The starting design is an antibody Fv that sits across a mostly helical face of its target, a helix-turn-helix domain-containing protein from the Terrabacteria group. Every structure and binding effect here is computed, not measured.

Target sequence: MAEIAAFLASWQVDTQHVRERMYRAPTPRERERWHALWLLAQGWSANKVAELLERDAHTIGGWLAAFERDGPAGLTFEQTGGPPPPLGPRPRRD

Starting Fv: VH: QVQLQQSGAELMKPGASVKISCKSTGYSITDNEMEWIKQRPGHGLEWIGEIFPRYGTANYNEKFKGKATFTADTSSNTAYMQLSSLTFEDSAVYYCARMVFQEGDFSGDYWGQGTSVTVSS VL: DIVMTQSPSSLSASLGGRVTITCKASQDTDILVGWYQHRPGKGPRLLIHYAKLLQPGIPSRFSGGGSGRDYSFNISNLEPEDIATYYCLQFLPPWTFGGGTKLEIK

Modelled complex:
């Protein structure tokens, strides 16, 4: 929980932002990724999130890693490997 | 613990406006979104929308855009819903509600006691 | 809007019995489905969230399941306090409720 909150804060995101992204996600696949992040931020273990969403924990871990690396952009499109294409900086938003 | 206390019943005339309050104790309204629910006799439940007090933003059910307006006063820990241009179809019990999705003993839903609005000429 | 088609609309069962209520969503809801109990003279109470997660303080005789578009809700060992109307609810905005199931115990 504390680690997830720190990652969210480093991208200037809190849990209400994550839930809003989940609600407004344009596809079920993107929504599921935001849903997983939101549950992790609520203190759910990766194993419990995986059980709830009927995914394996490796998949959940991959979505978290994409967010840690690229912030919101890491969850908005499927990454095929290699460096992320979008410029998604972690700085404050003005 | 967490409690949502709504304002009292309202008897209103068609065309008027009414503002329903939902005071929270036991947590800050900026910690979670607040839901607004309409219950008409014989018609089940309808979601009016939700407010995100931290951002001052709201999601409205399209059916209630122009009818309902949400605001919040974080200093008094109170959410509000205003219903405008009242008609007989607005006669209902209105609830504010908050849901906690944390795993464990703190998970649950919290509902206000409901506010009855009656519109009659 | 996601339509929640709930059935049956009414149900009569014996004390100690078991009932099943279903909801079909018009779209995949990512298990963002809950089951509410609305007893006469009381406010609604969430029994199940995420299709299958029993809320704190809710007896284990209530259960739920399903995924995608198809969801079910069960009550076993029916007790007199279970007389209520039960609703499914999906939580993607705009939230939508099923039509409800009025449970009577004969």
């Amino acid at each position: 929980m504390a680690e997830i909150a720190a990652f969210l804060a480093s991208w200037q995101v809190d849990t209400q932002h994550v839930r809003e992204r989940m609600y407004r996600a344009p596809t079920p696949r993107e929504r599921e990724r935001w849903h997983a992040l939101w549950l992790l931020a609520q203190g759910w273990s990766a194993n419990k999130v995986a059980e709830l969403l009927e995914r394996d924990a490796h998949t959940i871990g991959g979505w978290l890693a994409a967010f840690e690396r690229d912030g919101p952009a890491g969850l908005t499109f499927e990454q095929t490997g290699g460096p992320p294409p979008p410029l998604g900086p972690r700085p404050r938003r003005d | 613990q967490v409690q949502l206390q709504q304002s009292g019943a309202e008897l209103m005339k068609p065309g008027a406006s009414v503002k329903i309050s939902c005071k929270s104790t036991g947590y800050s309204i900026t910690d979670n979104e607040m839901e607004w629910i309409k219950q008409r006799p014989g018609h089940g439940l309808e979601w009016i929308g939700e407010i995100f007090p931290r951002y001052g933003t709201a999601n409205y059910n399209e059916k209630f855009k122009g009818k309902a307006t949400f605001t919040a006063d974080t200093s008094s820990n109170t959410a509000y819903m205003q219903l405008s241009s009242l008609t007989f179809e607005d006669s209902a019990v209105y609830y504010c509600a908050r849901m906690v999705f944390q795993e464990g003993d703190f998970s649950g839903d919290y509902w206000g006691q409901g506010t009855s609005v009656t519109v009659s000429s | 809007d996601i339509v929640m088609t709930q059935s049956p609309s009414s149900l009569s069962a014996s004390l100690g019995g078991r009932v099943t209520i279903t909801c079909k969503a018009s779209q995949d809801t990512d298990i963002l489905v809950g089951w509410y109990q609305h007893r006469p003279g009381k406010g609604p109470r969430l029994l199940i969230h995420y299709a299958k997660l029993l809320q704190p303080g809710i007896p284990s005789r209530f259960s739920g399941g399903g995924s995608g578009r198809d969801y079910s809700f069960n009550i076993s060992n029916l007790e007199p306090e279970d007389i209520a109307t039960y609703y499914c609810l999906q939580f993607l905005p705009p939230w939508t409720f099923g039509g409800g199931t009025k449970l009577e115990i004969k």

Numbering runs sequentially along each chain rather than by an antibody scheme. Binder residues are marked heavy or light, and unmarked residues belong to the target.

Heavy Glu33 forms a salt bridge with target Arg19, heavy Tyr55 hydrogen-bonds to Asp14 and leans on Gln16, and heavy Phe101 and heavy Glu103 meet Trp38 and Trp44. Light Tyr50 hydrogen-bonds to His35 and, with light Ile31, light Leu32 and light Leu53, covers a largely hydrophobic patch of His35, Leu39, Trp44 and Leu52. Light Asp28, light Asp30 and light Leu92 surround Arg31, while light Pro93 rests on Tyr23. Each design below is built on and compared with the best so far, the incumbent.

Swap in heavy E50I + light W95Y and the Fv is predicted to bind much like the incumbent. Both original side chains only graze target Tyr23. Afterward both lie against it, light Tyr95 hydrogen-bonds to Arg19 and Tyr23, and heavy Thr57 picks up a hydrogen bond to Glu20. New hydrogen bonds have to pay for the water they displace, which may be why the busier interface brings no gain. The starting design stays.

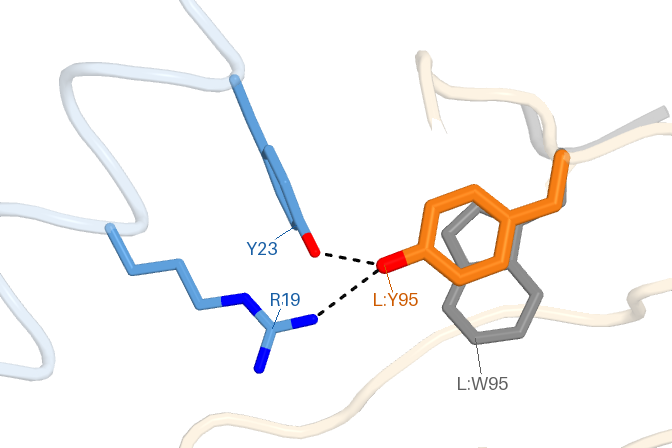
Light W95Y with target Arg19 and Tyr23, showing the old side chain in gray, the new one in orange and the target residues in blue. Here and below, any dashes link polar atoms that lie close in one sampled model; the description keeps to bonds found in a majority of the models.

The Fv is next changed by heavy E103L + light D28T, and the computed result is no net effect on binding. In CDR-H3, heavy Leu103 keeps the glutamate's contact with target Trp44 and also reaches Lys48. In CDR-L1, light Thr28 loses the backbone hydrogen bond to Arg31 and hardly meets that residue. A small gain may be cancelling a small loss, or neither may matter much. Neither mutation is kept.

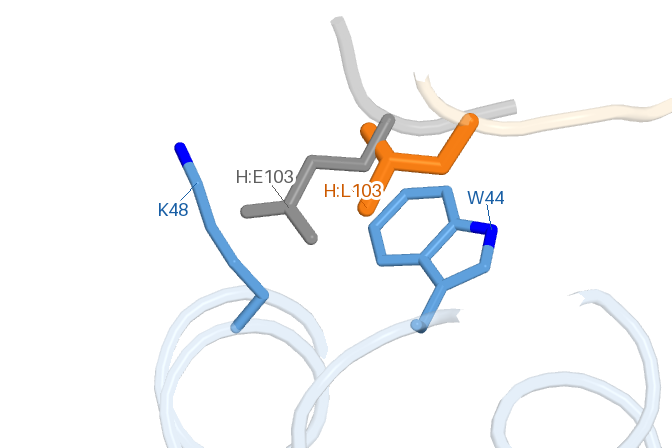
Heavy E103L beside target Trp44 and Lys48.

Modeled here is heavy Y55F + heavy E103R, which appears to impair binding. The complex has no reliable predicted arrangement, so we can only reason from the old contacts. Phenylalanine lacks the hydroxyl that heavy Tyr55 can offer target Asp14, and arginine reverses the charge next to Trp44, within possible reach of the positive Lys48. Either could be responsible, and both are dropped.

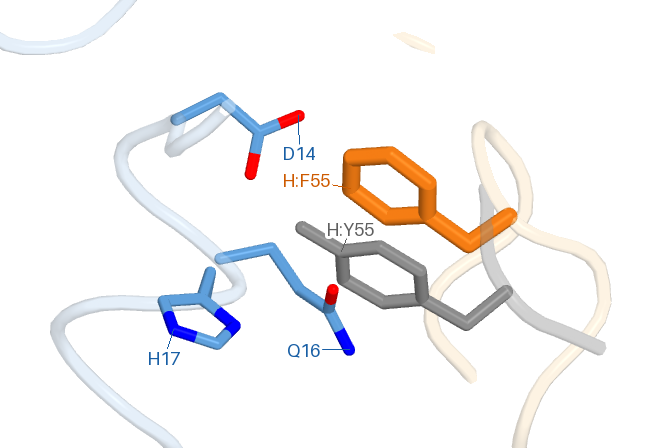
Heavy Y55F with target Asp14, Gln16 and His17.

For light P93F, the prediction is an improvement on the incumbent. This CDR-L3 position touches target Tyr23 both before and after, but phenylalanine presents a broad aromatic face where proline has a small aliphatic ring. Other residues engage too: heavy Glu50 now presses against Tyr23 and hydrogen-bonds to it, and light Trp95 also gains a hydrogen bond there. The likely reading is that the larger ring seats Tyr23 more snugly between the two chains. As a lone mutation, light P93F earns the credit, and this design becomes the incumbent.

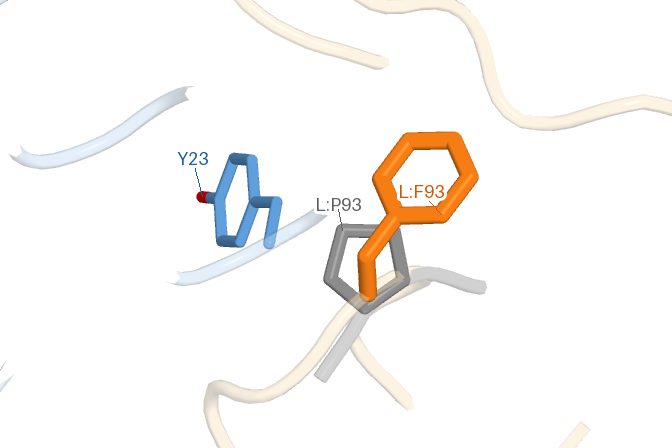
Light P93F next to target Tyr23.

Put in heavy Y55K and predicted binding ends up about level with the incumbent. The tyrosine in CDR-H2 hydrogen-bonds to target Asp14 and lies along Asp14, Gln16 and His17. Lysine makes a salt bridge to Asp14 and both touches and hydrogen-bonds to Gln16, but gives up the wider coverage of the ring. That looks like an even trade of packing for charge pairing, and the tyrosine stays.

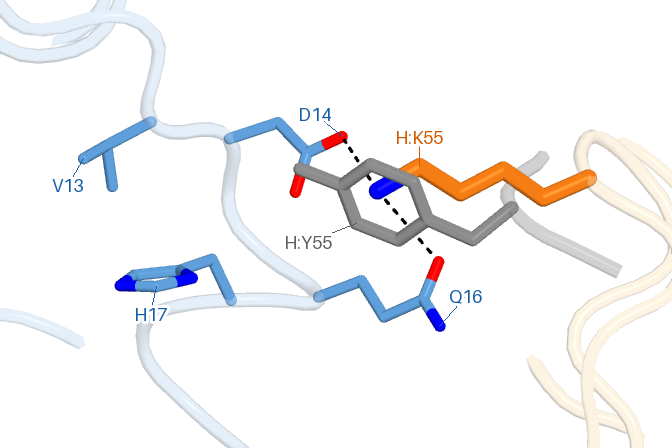
Heavy Y55K among target Val13, Asp14, Gln16 and His17.

Changing the Fv by light L92F + light F93W leads to a severe predicted impairment. In the incumbent, light Leu92 lies against target Arg31 and light Phe93 against Tyr23. With both enlarged, the Fv cannot be placed on the target with any certainty. Adjacent bulkier rings may overcrowd CDR-L3, though this design cannot say which matters more. The incumbent holds.

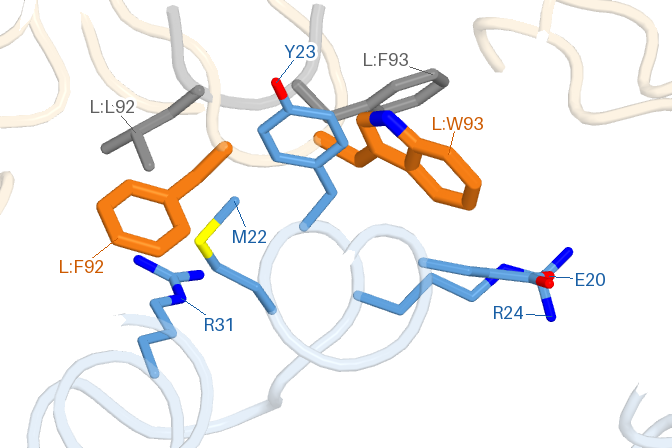
Light L92F + light F93W with target Glu20, Met22, Tyr23, Arg24 and Arg31.

The mutation modeled in this case is light L53E, and it appears to weaken binding. Light Leu53 in CDR-L2 spans target Trp44 and Leu52, whereas glutamate retains only the Leu52 contact. A carboxylate is costly to strip of water and makes a poor partner for these greasy side chains, so the loss probably reflects reduced hydrophobic packing. Nearby Lys48 offers no compensating salt bridge in the model. The leucine is retained.

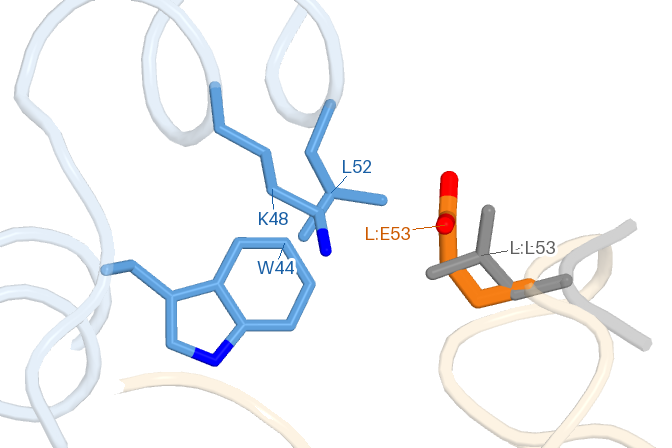
Light L53E near target Trp44, Lys48 and Leu52.

With light L92Y + light W95L, the computed verdict is a large regression from the incumbent. One mutation puts a bulky, polar-tipped ring where leucine meets target Arg31. The other removes the indole that hydrogen-bonds to Tyr23, and a leucine side chain cannot replace that bond. No dependable complex emerges, so crowding and the missing hydrogen bond remain only candidate explanations. The pair is discarded.

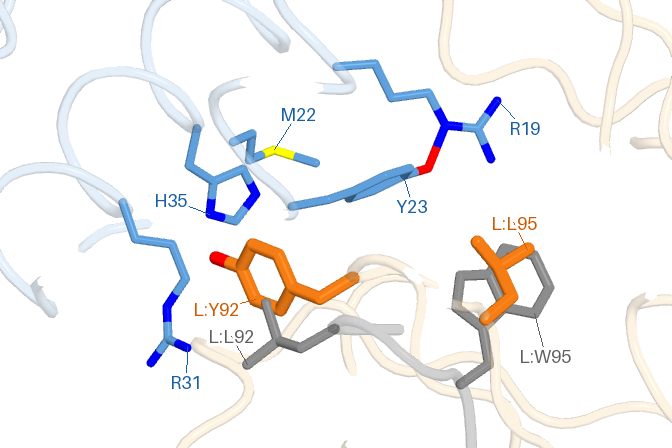
Light L92Y + light W95L with target Arg19, Met22, Tyr23, Arg31 and His35.

Bring in heavy Q102K + heavy S107D and the Fv is expected to bind about as well as the incumbent. Heavy Gln102 merely brushes target Gln42 and Trp44, and its replacement finds no lasting partner. Heavy position 107 has none as either serine or aspartate. Elsewhere, heavy Tyr55 loses its hydrogen bond to Asp14 and heavy Glu103 its contact with Lys48, at no evident cost. The mutated CDR-H3 positions seem peripheral, and the incumbent is unchanged.

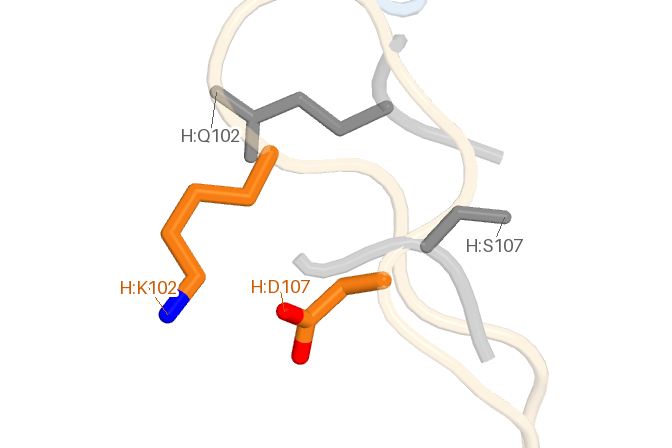
Heavy Q102K + heavy S107D, with the old binder laid onto the new pose and no target residue close enough to draw.

The Fv now takes heavy E50L + heavy Y55W, and what follows in the prediction is much poorer binding. In the incumbent, heavy Glu50 forms a salt bridge with target Arg19 and a hydrogen bond with Tyr23, neither of which a leucine side chain can make. Tryptophan also puts a larger ring where heavy Tyr55 fits against Asp14, Gln16 and His17. The variant's placement is too uncertain to read contacts from. Since heavy E50I was tolerated in a different pairing, we should not assume the lost acid explains everything. Neither mutation goes forward.

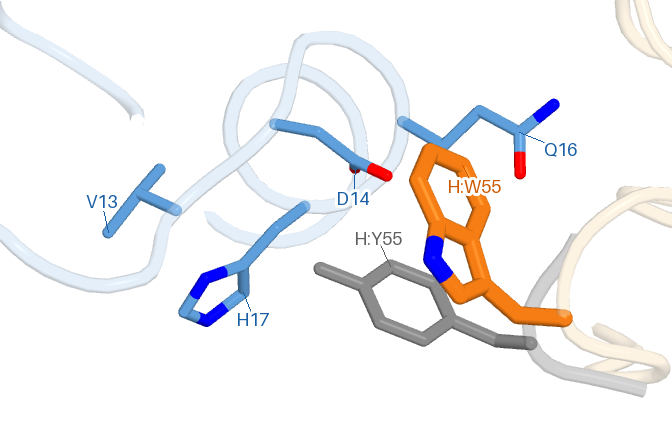
Heavy Y55W, laid onto the earlier design's pose, with target Val13, Asp14, Gln16 and His17.

When heavy D31N + light F93W is modeled, binding appears to suffer badly. Heavy Asp31 in CDR-H1 has no persistent target contact, while light Phe93 sits directly on Tyr23. There is no trustworthy structure of the variant, but suspicion falls on the tryptophan, which has now accompanied a large loss with different partners. The space at Tyr23 may fit a phenyl ring but not an indole, although light F93W is not tested alone. The incumbent stands.

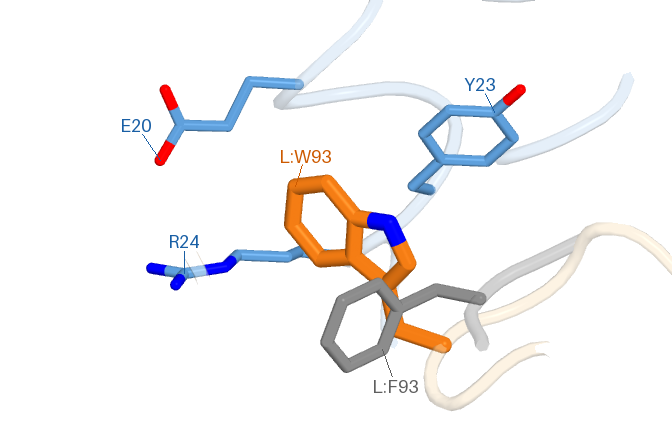
Light F93W beside target Glu20, Tyr23 and Arg24.

For heavy D31Y + light L92E, the prediction is a steep drop from the incumbent. A glutamate beside target Arg31 sounds attractive, yet the Fv settles into no convincing position. Light Leu92 provides nonpolar contact with that arginine, which has had light Asp30 as a charge partner from the start. Another acid may sacrifice packing while crowding negative charges together. An effect of the new heavy-chain tyrosine cannot be excluded, and both mutations are left behind.

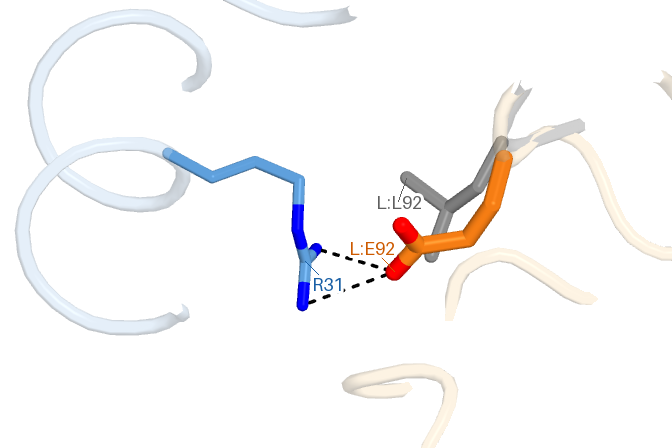
Light L92E next to target Arg31.

Swap in heavy F52V + light Y50W and the Fv comes out a stronger predicted binder. Light Trp50 preserves the tyrosine's hydrogen bond to target His35 and its contacts with His35, Leu39 and Leu52, while extending to Trp38 and Trp44. Heavy Val52 touches only Gln16, where phenylalanine also covered Arg19 and Glu20. Around them, heavy Asn59 gains hydrogen bonds to Glu20 and Arg24, heavy Glu50 leaves Tyr23 and ends up near the like-charged Glu20, and heavy Phe101 loses its backbone hydrogen bond to Trp44. Fuller coverage of the hydrophobic patch plausibly helps, as may the rearranged CDR-H2, but the contributions cannot be separated. Both mutations enter the new incumbent.

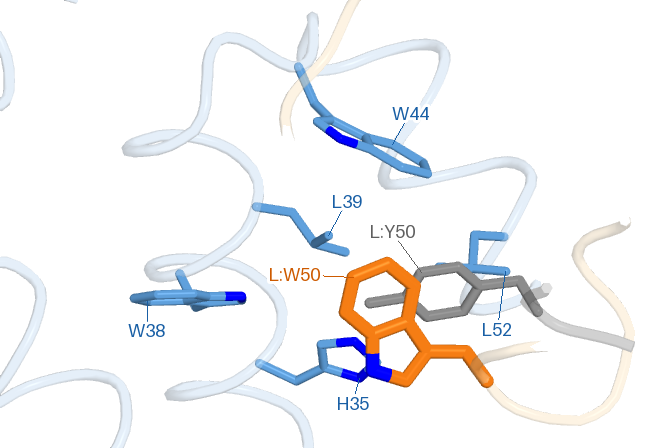
Light Y50W with target His35, Trp38, Leu39, Trp44 and Leu52.

The Fv is then altered by heavy Y55K + light L92I, and the computed effect is enhanced binding. Heavy Lys55 replaces the hydrogen bond to target Asp14 with a salt bridge, staying against Gln16 but releasing His17. Light Ile92 keeps the leucine's contact with Arg31 and gives up one with Tyr23, while light Ile31 newly reaches target Leu53. Heavy Y55K alone was neutral earlier, so the gain could come from the isoleucine, the combination or the changed background. This design takes over as incumbent.

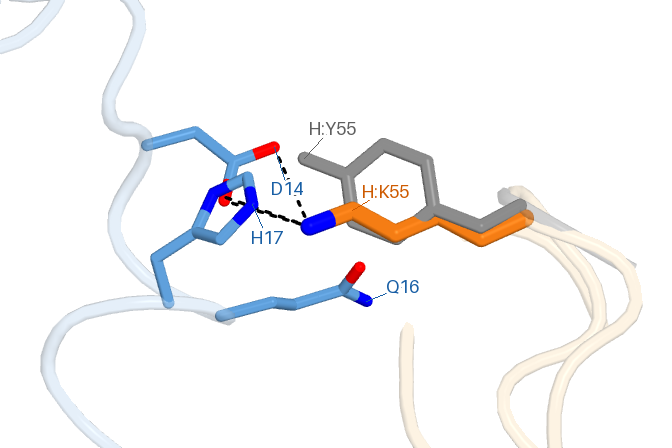
Heavy Y55K beside target Asp14, Gln16 and His17.

Next to be modeled is light W50Y + light I92D, which appears to impair binding sharply. Light Trp50, in this incumbent, lies against target Tyr23, His35 and Leu52; the tyrosine instead meets His35, Leu39, Trp44 and Leu52, and light Leu53 regains contact with Leu52. Light Asp92 does form a salt bridge with Arg31, but the isoleucine's packing is gone, and light Asp30 stops packing against Pro28 and Arg31. Tyrosine served in earlier incumbents, so the aspartate is the likelier culprit, though the reversion may contribute. A salt bridge seems a poor substitute for nonpolar contact here, and the pair is rejected.

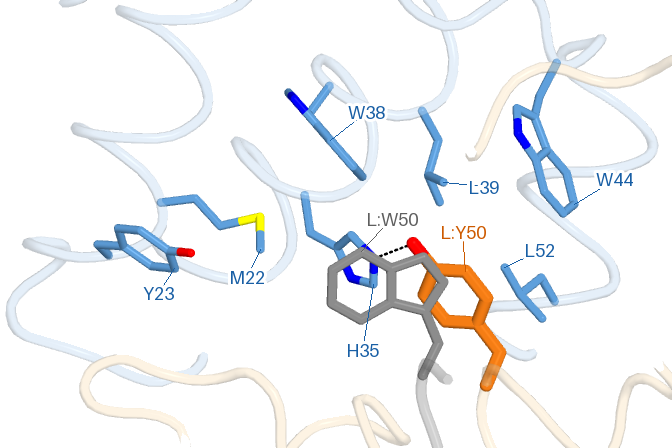
Light W50Y among target Met22, Tyr23, His35, Trp38, Leu39, Trp44 and Leu52.

With heavy V52F + heavy F101E, the prediction is essentially no change from the incumbent. The restored heavy Phe52 rests on target Gln16, where valine only skims Gln16 and Glu20. Heavy Phe101 by now scarcely reaches Gln42, whereas glutamate lies against Arg19 and Tyr23, with a salt bridge to the former, a hydrogen bond to the latter and a backbone hydrogen bond to Trp38. These richer contacts do not explain the flat result, though Arg19 already has acidic partners and may gain little from another. Neither mutation is adopted.

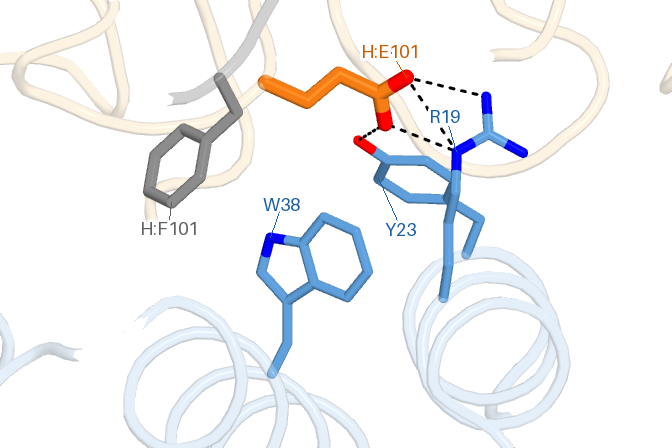
Heavy F101E with target Arg19, Tyr23 and Trp38, the old binder laid onto the new pose.

The best design overall carries heavy F52V + heavy Y55K + light Y50W + light L92I + light P93F. It is predicted to bind far better than the starting Fv, and its interface is modeled with confidence.

Final Fv: VH: QVQLQQSGAELMKPGASVKISCKSTGYSITDNEMEWIKQRPGHGLEWIGEIVPRKGTANYNEKFKGKATFTADTSSNTAYMQLSSLTFEDSAVYYCARMVFQEGDFSGDYWGQGTSVTVSS VL: DIVMTQSPSSLSASLGGRVTITCKASQDTDILVGWYQHRPGKGPRLLIHWAKLLQPGIPSRFSGGGSGRDYSFNISNLEPEDIATYYCLQFIFPWTFGGGTKLEIK

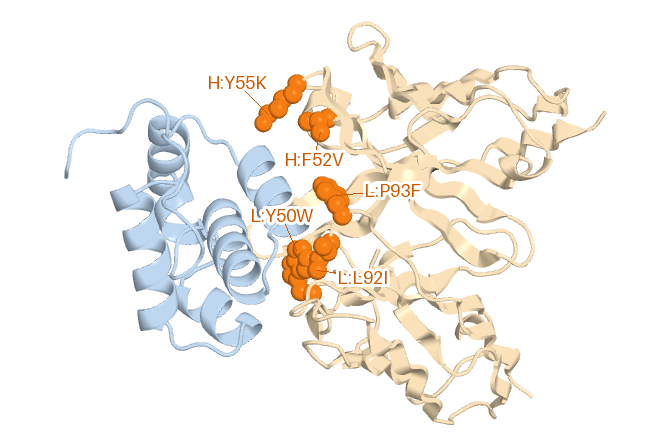
The whole final complex, with the target in pale blue, the binder in pale orange and the side chains that differ from the start as orange spheres.

For this target, the predictions favor well-fitted aromatic and aliphatic side chains from the light chain, backed by charge pairing. Target Tyr23 is best served by an aromatic surround of light Phe91, light Phe93, light Trp95 and light Trp50, with light Phe93 the only gain traced to a single mutation. The patch around His35, Trp44 and Leu52 favors a large aromatic at light 50 and hydrophobic residues at light 31, 32 and 53, with light Lys52 pairing with Glu54 at its edge. Arg31 favors an acid at light 30 and leucine or isoleucine at light 92.

On the heavy chain, the favored arrangement has glutamates at 33, 35 and 50 around target Arg19, asparagine at 59 bonding to Glu20 and Arg24, and lysine or tyrosine at 55 as a partner for Asp14. Changes at heavy 101, 102 and 107 bring no predicted benefit in the pairs tried.

The predictions argue against glutamate at light 53. On evidence from paired mutations only, they also disfavor aromatics or acids at light 92, tryptophan at light 93, and phenylalanine or tryptophan at heavy 55. Above all, they favor keeping snug nonpolar packing on the light-chain side over trading it for an extra charge.